# Designing an antibody Fv against ThiS

The target is the sulfur carrier protein ThiS from the PVC group.

Target sequence: MPKVILNGKETEFAEGENLQSFLRSRKPGVKNLIIEWNGKILTEKDPLETFTLKDGDTLNLFSMVGGG

Starting Fv, with each chain numbered sequentially: VH: EVQLLQSGAELVRPGALVKLSCKASGFTYTDGTIHWVKQRPEQGLEWFGWIHPGLGVTIYDPKFQGKASITADTSSNTAYLQLSSLTSEDTAVYYCAGKDLGQATLAYWGQGTSVTVSS VL: DVLMTQTPLSLPVSLGDQASISCRSSQSLLGSNPYYNVEWYLQKPGQSPKLLIYKTSDLHSGVPDRFSGSGSGTDFTLKISRVEAEDLGVYYCFQSNFKSRTFGGGTKLEIK

Predicted starting complex, target first:
């Protein structure tokens, strides 16, 4: 099974799974999410369904609470 | 050419508040982050937070929450670090460092601002 | 937090020597692609740190090719093939794989 490094922990994902599907299944109901994907900063405004996960990808998730 | 220019040295009393600035020039911060790093006298480097000015998002190392407040003004291309309730342990050089649109985290460094907290 | 442990703490050399500095992380920085975010910085006396290497092995623009980086998992190495006087100072490794970034404790490269 391919894996990403999610907040420092190896996490399996389905081959071909996109970032939106992955986040919905592993972080259901989380709002105002800031996503650092392989060093790139993304938000829910980005087209997350177009980003296909690859084995070894790095994901750091942050909650945006009253952002700037 | 990218430059990060930091504000001048500060000599302050314990319990005071100080606000440091870091102005970028020659650089467009549309998708970049600005990081802050502390270095106590004759000690190592300690990262403690970053801000994404475009999104207004700020992240802190937990050890520095409540001590530090990181903000930015995109119209002036300037990031700020506010330190509160100063003690002698806050005596340090404070660096700002910027991530370019590439892949290095701290590609560009300011010259550092020395903060001295005297009792 | 991920602890980055550097060895040695002090590395005395003669000019022209090969030097090797080790950095070990307390947790694996594992990834099968180039996003091992181990970076190396040099701080000369009285100066700001300067980036040397990012993504474990990629040289930053303007860094001489006598510098090289390698490693994976928990073990990372910076090598200098022939030390020159401008290489003296304190070297730091740095990881950005986790939400809270961390520096190693530093390795002072100095003349014997």
């Amino acid at each position: 099974m391919p894996k990403v490094i999610l907040n420092g922990k190896e996490t399996e994902f389905a081959e071909g799974e996109n970032l939106q599907s992955f986040l919905r299944s592993r972080k259901p109901g989380v709002k105002n999410l800031i996503i650092e994907w392989n060093g790139k900063i993304l938000t829910e405004k980005d087209p997350l369904e177009t980003f296909t996960l690859k084995d070894g990808d790095t994901l750091n998730l942050f909650s945006m609470v009253g952002g700037g | 050419e990218v430059q990060l220019l930091q504000s001048g040295a500060e000599l302050v009393r314990p319990g005071a508040l100080v606000k440091l600035s870091c102005k970028a020039s020659g650089f467009t911060y549309t998708d970049g982050t600005i990081h802050w790093v502390k270095q106590r006298p004759e000690q190592g480097l300690e990262w403690f937070g970053w801000i994404h000015p475009g999104l207004g998002v700020t992240i802190y190392d937990p050890k520095f929450q409540g001590k530090a407040s990181i903000t930015a003004d995109t119209s002036s291309n300037t990031a700020y670090l506010q330190l509160s309730s100063l003690t002698s342990e806050d005596t340090a050089v404070y660096y700002c460092a910027g991530k370019d649109l590439g892949q290095a985290t701290l590609a560009y460094w300011g010259q550092g601002t020395s903060v001295t907290v005297s009792s | 937090d991920v602890l980055m442990t550097q060895t040695p703490l002090s590395l005395p050399v003669s000019l022209g020597d090969q030097a090797s500095i080790s950095c070990r992380s307390s947790q694996s920085l594992l990834g099968s692609n180039p996003y091992y975010n181990v970076e190396w910085y040099l701080q000369k006396p009285g100066q700001s740190p300067k980036l040397l290497i990012y993504k474990t092995s990629d040289l930053h623009s303007g860094v001489p090719d006598r510098f090289s980086g390698s490693g994976s998992g928990t073990d990372f190495t910076l090598k200098i093939s022939r030390v020159e006087a401008e290489d003296l100072g304190v070297y730091y490794c740095f990881q950005s794989n986790f939400k809270s970034r961390t520096f190693g404790g530093g390795t002072k490269l100095e003349i014997k």

All structures and binding effects here are computer predictions, not laboratory measurements.

## Light p.Asn33Trp and p.Phe98Tyr

Problem: How do these larger side chains in CDR-L1 and CDR-L3 affect the starting design?

Solution: Predicted binding is reduced, so the start remains the current lead. Light Asn33 hydrogen-bonds to target Asp57 and the Gly56 backbone, while light Phe98 rests against target Gly8. The variant cannot be placed reliably, but tryptophan may be too bulky for asparagine's polar role.

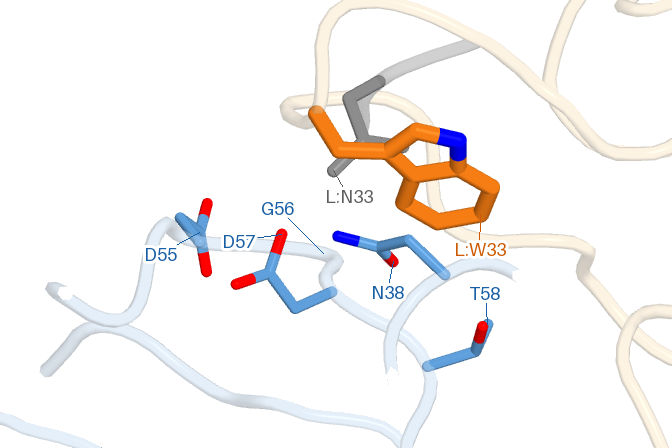
Light p.Asn33Trp near target Gly56 and Asp57, with the old side chain gray, the new one orange and target residues blue. Dashes in these pictures mark polar contacts in a single prediction; some don't hold up in repeat predictions, and the text doesn't count them.

## Light p.Asn97His and p.Lys99Leu

Problem: What follows from changing this pair in CDR-L3?

Solution: Predicted affinity falls sharply, and no dependable pose emerges. In the current lead, light Asn97's backbone hydrogen-bonds to target Asn60. Light Lys99 lies against target Asn60 and Phe62 and hydrogen-bonds to the Leu61 backbone, something leucine's side chain cannot do.

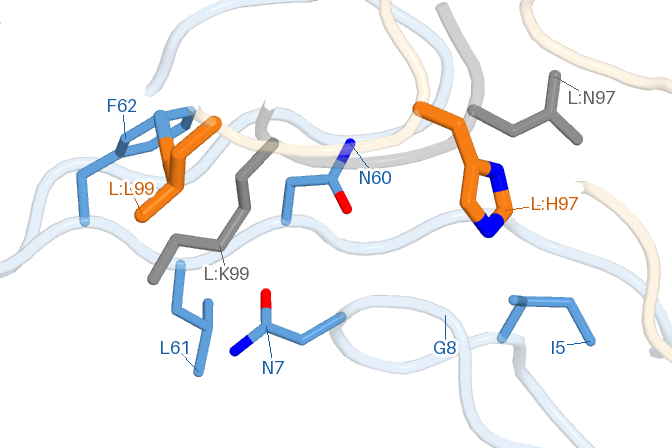
Light p.Asn97His and p.Lys99Leu near target Asn60, Leu61 and Phe62.

## Heavy p.Val57Ile and light p.Lys99Phe

Problem: Do these hydrophobic replacements suit target Ile34 and Phe62?

Solution: By the model, the variant is far less likely to bind, and its placement is uncertain. Heavy Val57 packs against target Ile34, and isoleucine adds only one carbon. The likelier cause is light Phe99, which, like leucine, lacks lysine's hydrogen-bonding tip.

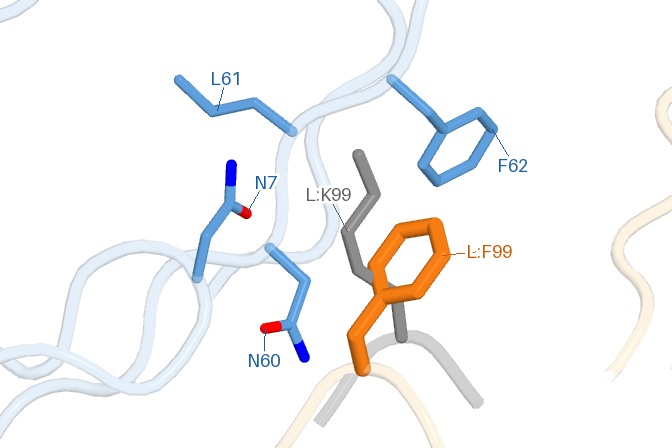
Light p.Lys99Phe near target Asn60, Leu61 and Phe62.

## Heavy p.Leu55Phe and light p.Arg101Asp

Problem: How does a ring in CDR-H2 combine with a charge reversal in CDR-L3?

Solution: Predicted affinity decreases greatly, with no trustworthy pose. In the current lead, heavy Leu55 packs against target Thr43, and light Arg101 forms a salt bridge with target Glu36. Aspartate would probably repel that glutamate, though the phenylalanine may also contribute.

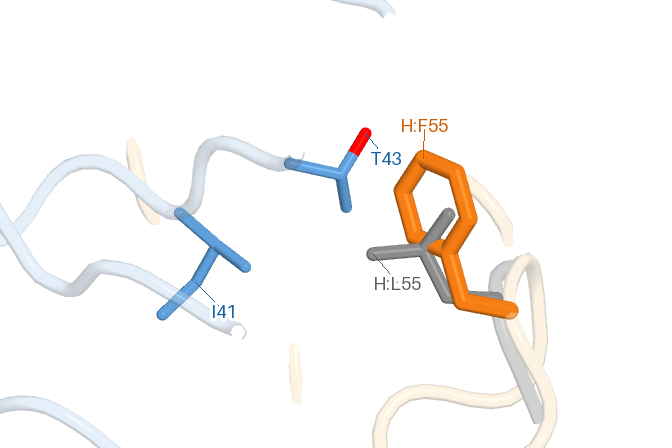
Heavy p.Leu55Phe, overlaid on the earlier pose, near target Ile41 and Thr43.

## Heavy p.Gly54Arg and light p.Arg101Lys

Problem: What happens with arginine in CDR-H2 and lysine facing target Glu36?

Solution: Predicted binding is improved, and this variant becomes the current lead. Light Lys101 preserves the salt bridge to target Glu36. Heavy Arg54, like the glycine, makes no consistent contact, and light Ser32 loses a hydrogen bond to target Asp55. These contacts leave the gain unexplained.

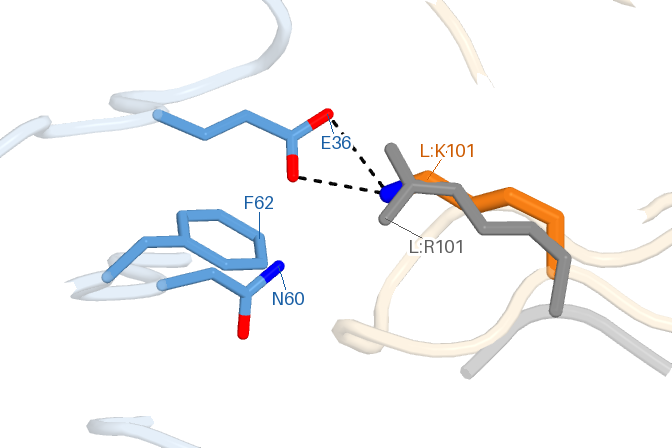
Light p.Arg101Lys near target Glu36, Asn60 and Phe62.

## Light p.Leu30Arg and p.Pro34Thr

Problem: How do these polar replacements in CDR-L1 fare?

Solution: Predicted affinity rises, and both mutations join the current lead. Light Leu30 only grazes target Glu10, whereas Arg30 forms salt bridges with target Glu10 and Asp55 and packs against Ile5. Light Thr34 merely brushes target Lys54, so arginine's fit to the acidic patch is the likelier explanation.

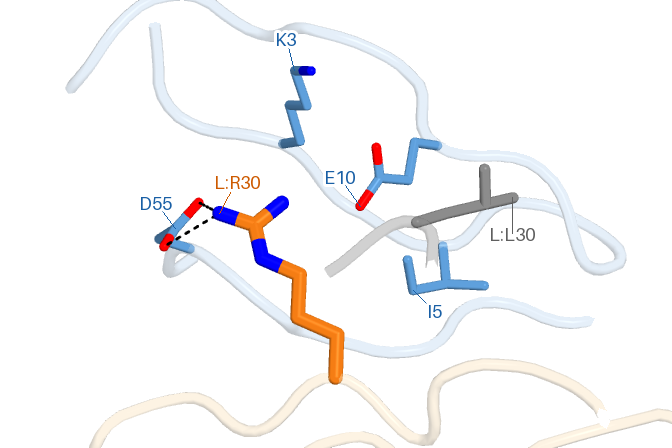
Light p.Leu30Arg near target Ile5, Glu10 and Asp55, with the old binder overlaid on the new pose.

## Light p.Tyr35Arg and p.Ser96Asn

Problem: What do these changes in CDR-L1 and CDR-L3 bring?

Solution: The model rates this variant less likely to bind. Light Tyr35 packs against target Asn38, but arginine finds no lasting partner. Light Asn96 skims target Glu36, as serine does, and also Gly39, perhaps too lightly to compensate.

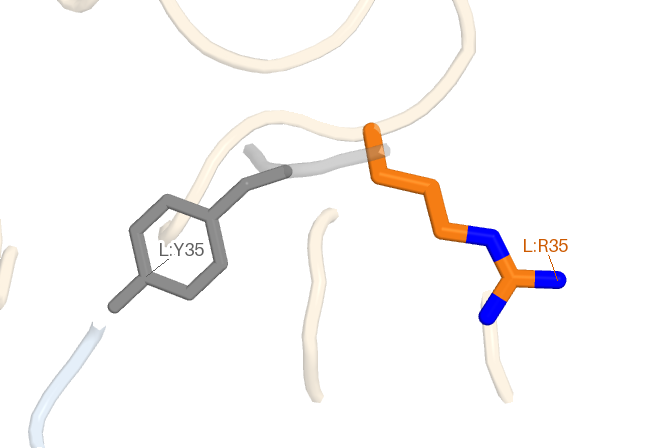
Light p.Tyr35Arg, with the old binder overlaid on the new pose and no target residue close enough to draw.

## Heavy p.Leu55Asp and p.Lys99Gln

Problem: What is the effect of adding an acid to CDR-H2 and removing a charge from CDR-H3?

Solution: Predicted affinity increases greatly, making this the current lead. Heavy Gln99 hydrogen-bonds to the backbone of target Gly39, which lysine scarcely reaches, while heavy Asp55 largely gives up leucine's packing on target Thr43. Heavy Arg54 now forms a salt bridge with target Asp46, and heavy Leu101 packs against target Lys40. Removing a positive charge near Lys40 may help, but neither mutation is tested alone.

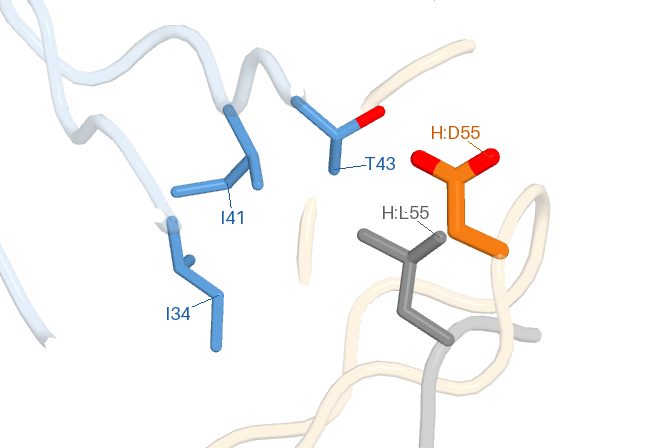
Heavy p.Leu55Asp near target Ile34, Ile41 and Thr43.

## Heavy p.His52Tyr and light p.Gly31Tyr

Problem: What do tyrosines in CDR-H2 and CDR-L1 do?

Solution: Predicted binding is essentially unchanged, so the current lead stays. Heavy Tyr52 packs against target Ile41, as histidine does. Light Tyr31 gains packing on target Asn38, but light Tyr35 loses it and light Arg30 leaves target Ile5, suggesting an even trade.

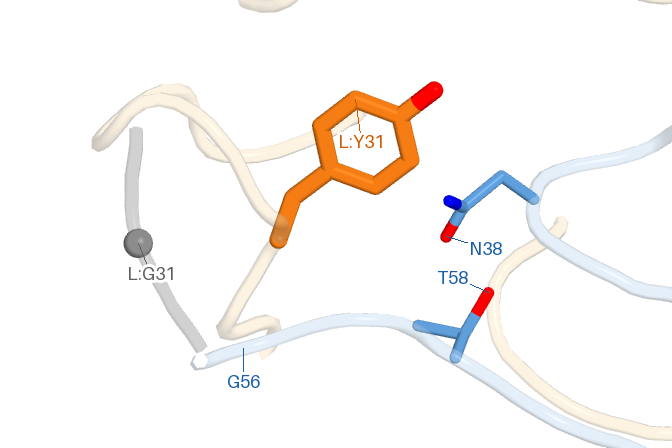
Light p.Gly31Tyr near target Asn38, Gly56 and Thr58, with the old binder overlaid on the new pose.

## Heavy p.Gly102Pro and light p.Asn97Val

Problem: How do proline in CDR-H3 and valine in CDR-L3 affect the interface?

Solution: Predicted affinity holds about level, and neither mutation is kept. Light Val97 retains the backbone bond to target Asn60 and adds packing on Ile5 and Thr58. Heavy position 102 still has no stable contact, though heavy Ala104 meets target Gly39. Possibly offsetting these gains, light Arg30 loses target Ile5 and Glu10, and light Tyr35 loses Asn38.

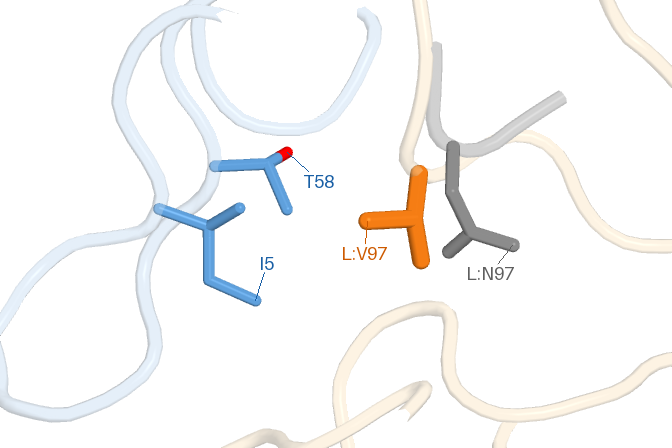
Light p.Asn97Val near target Ile5 and Thr58.

## Light p.Tyr35Thr and p.Lys101Tyr

Problem: What happens when one light position loses a ring and another gains one?

Solution: Predicted binding is greatly reduced, and the pose is unresolved. Tyrosine cannot reproduce light Lys101's salt bridge with target Glu36, and threonine may be too short to replace light Tyr35 against target Asn38.

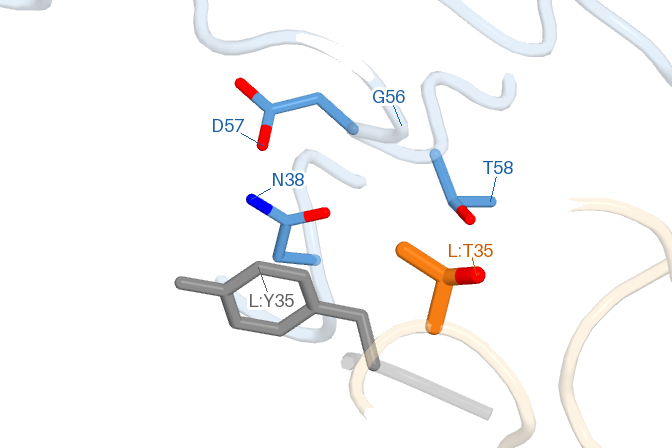
Light p.Tyr35Thr, overlaid on the earlier pose, near target Asn38, Asp57 and Thr58.

## Heavy p.Leu101Ser and light p.Asn97Tyr

Problem: How does a smaller residue in CDR-H3 pair with a larger one in CDR-L3?

Solution: Predicted affinity falls steeply. Heavy Ser101 hardly reaches target Lys40, where leucine packs. Light Tyr97 keeps the backbone bond and packs like valine on target Ile5 and Thr58, while heavy Val57 gains target Met64. Lost salt bridges probably outweigh this: heavy Asp31 to target Lys40, heavy Arg54 to target Asp46, and light Arg30 to target Asp55.

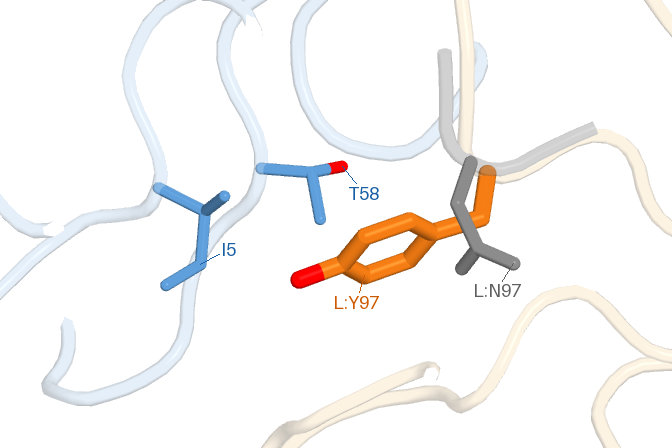
Light p.Asn97Tyr near target Ile5 and Thr58.

## Light p.Tyr35His and p.Lys101Ser

Problem: How do histidine and serine serve opposite target Asn38 and Glu36?

Solution: The variant is much less likely to bind, by the model, and has no reliable pose. Histidine retains a ring at light 35, but serine is short and neutral, again suggesting that target Glu36 needs a positive partner.

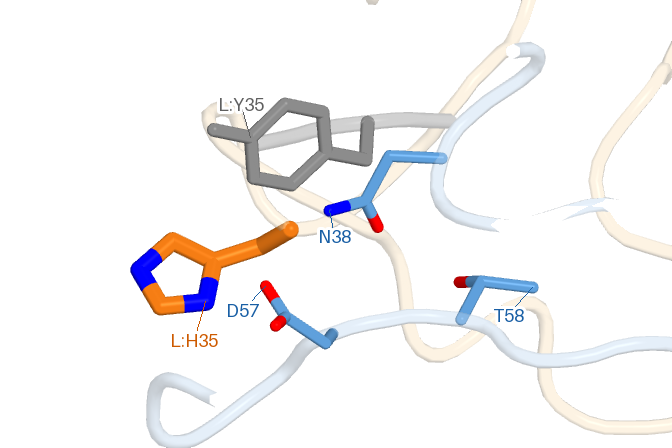
Light p.Tyr35His, overlaid on the earlier pose, near target Asn38, Asp57 and Thr58.

## Heavy p.Arg54Met and light p.Asn97Gln

Problem: What results from methionine in CDR-H2 and a longer amide in CDR-L3?

Solution: Predicted affinity decreases. Light Gln97 maintains the backbone bond to target Asn60. Uncharged heavy Met54 loses arginine's salt bridge with target Asp46 and gains nothing in return, the more plausible cause.

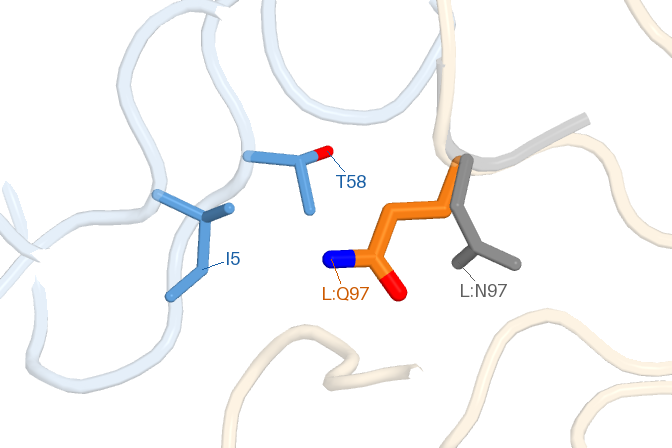
Light p.Asn97Gln near target Ile5 and Thr58.

## Light p.Phe98Gln and p.Lys101Leu

Problem: What if polar and hydrophobic character trade places in CDR-L3?

Solution: Predicted binding is severely reduced, with no credible pose. Glutamine removes the ring that covers target Gly8, and leucine cannot form lysine's salt bridge with target Glu36. Either loss could matter.

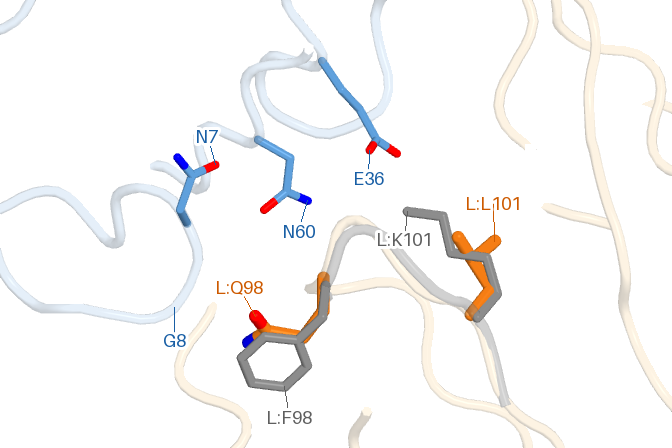
Light p.Phe98Gln and p.Lys101Leu, overlaid on the earlier pose, near target Gly8, Glu36 and Asn60.

## What ThiS wants from a binder

The best design overall carries heavy p.Gly54Arg, p.Leu55Asp and p.Lys99Gln with light p.Leu30Arg, p.Pro34Thr and p.Arg101Lys. It is predicted to bind far better than the start, with moderate confidence in the modelled interface.

Final sequence: VH: EVQLLQSGAELVRPGALVKLSCKASGFTYTDGTIHWVKQRPEQGLEWFGWIHPRDGVTIYDPKFQGKASITADTSSNTAYLQLSSLTSEDTAVYYCAGQDLGQATLAYWGQGTSVTVSS VL: DVLMTQTPLSLPVSLGDQASISCRSSQSLRGSNTYYNVEWYLQKPGQSPKLLIYKTSDLHSGVPDRFSGSGSGTDFTLKISRVEAEDLGVYYCFQSNFKSKTFGGGTKLEIK

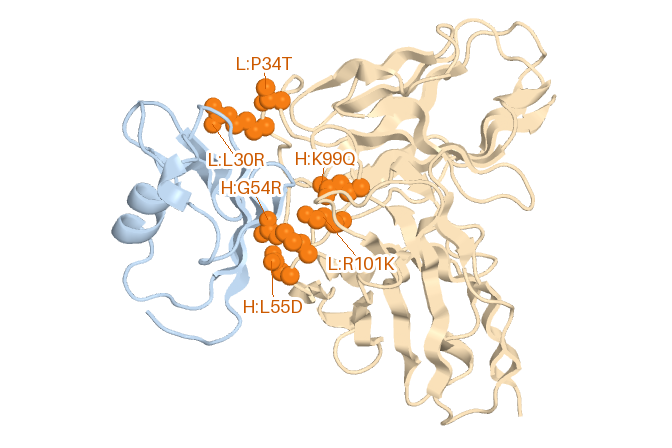
The final complex, with the target pale blue, the binder pale orange and side chains that differ from the start as orange spheres.

The predictions favor complementary charges: lysine or arginine at light 101 for target Glu36, light Arg30 for target Glu10 and Asp55, heavy Arg54 for target Asp46, and heavy Asp31 for target Lys40. They also favor side chains that hydrogen-bond to the target backbone, with light Lys99 reaching Leu61 and heavy Gln99 reaching Gly39.

Packing completes the modelled interface. Heavy Thr33, Trp50, His52, Val57 and Ile59 cover hydrophobic target Ile34, Ile41 and Phe62, and heavy Leu101 lies against target Lys40. The rings of light Tyr35 and Phe98 meet target Asn38 and Gly8. Light 97 bonds through its backbone and accepts valine without a predicted net gain.

Since every mutation is tested in a pair, individual roles remain inferences. The predictions argue most consistently against neutral or acidic residues at light 101, hydrophobic replacements for light Lys99, and added packing that comes at the cost of salt bridges.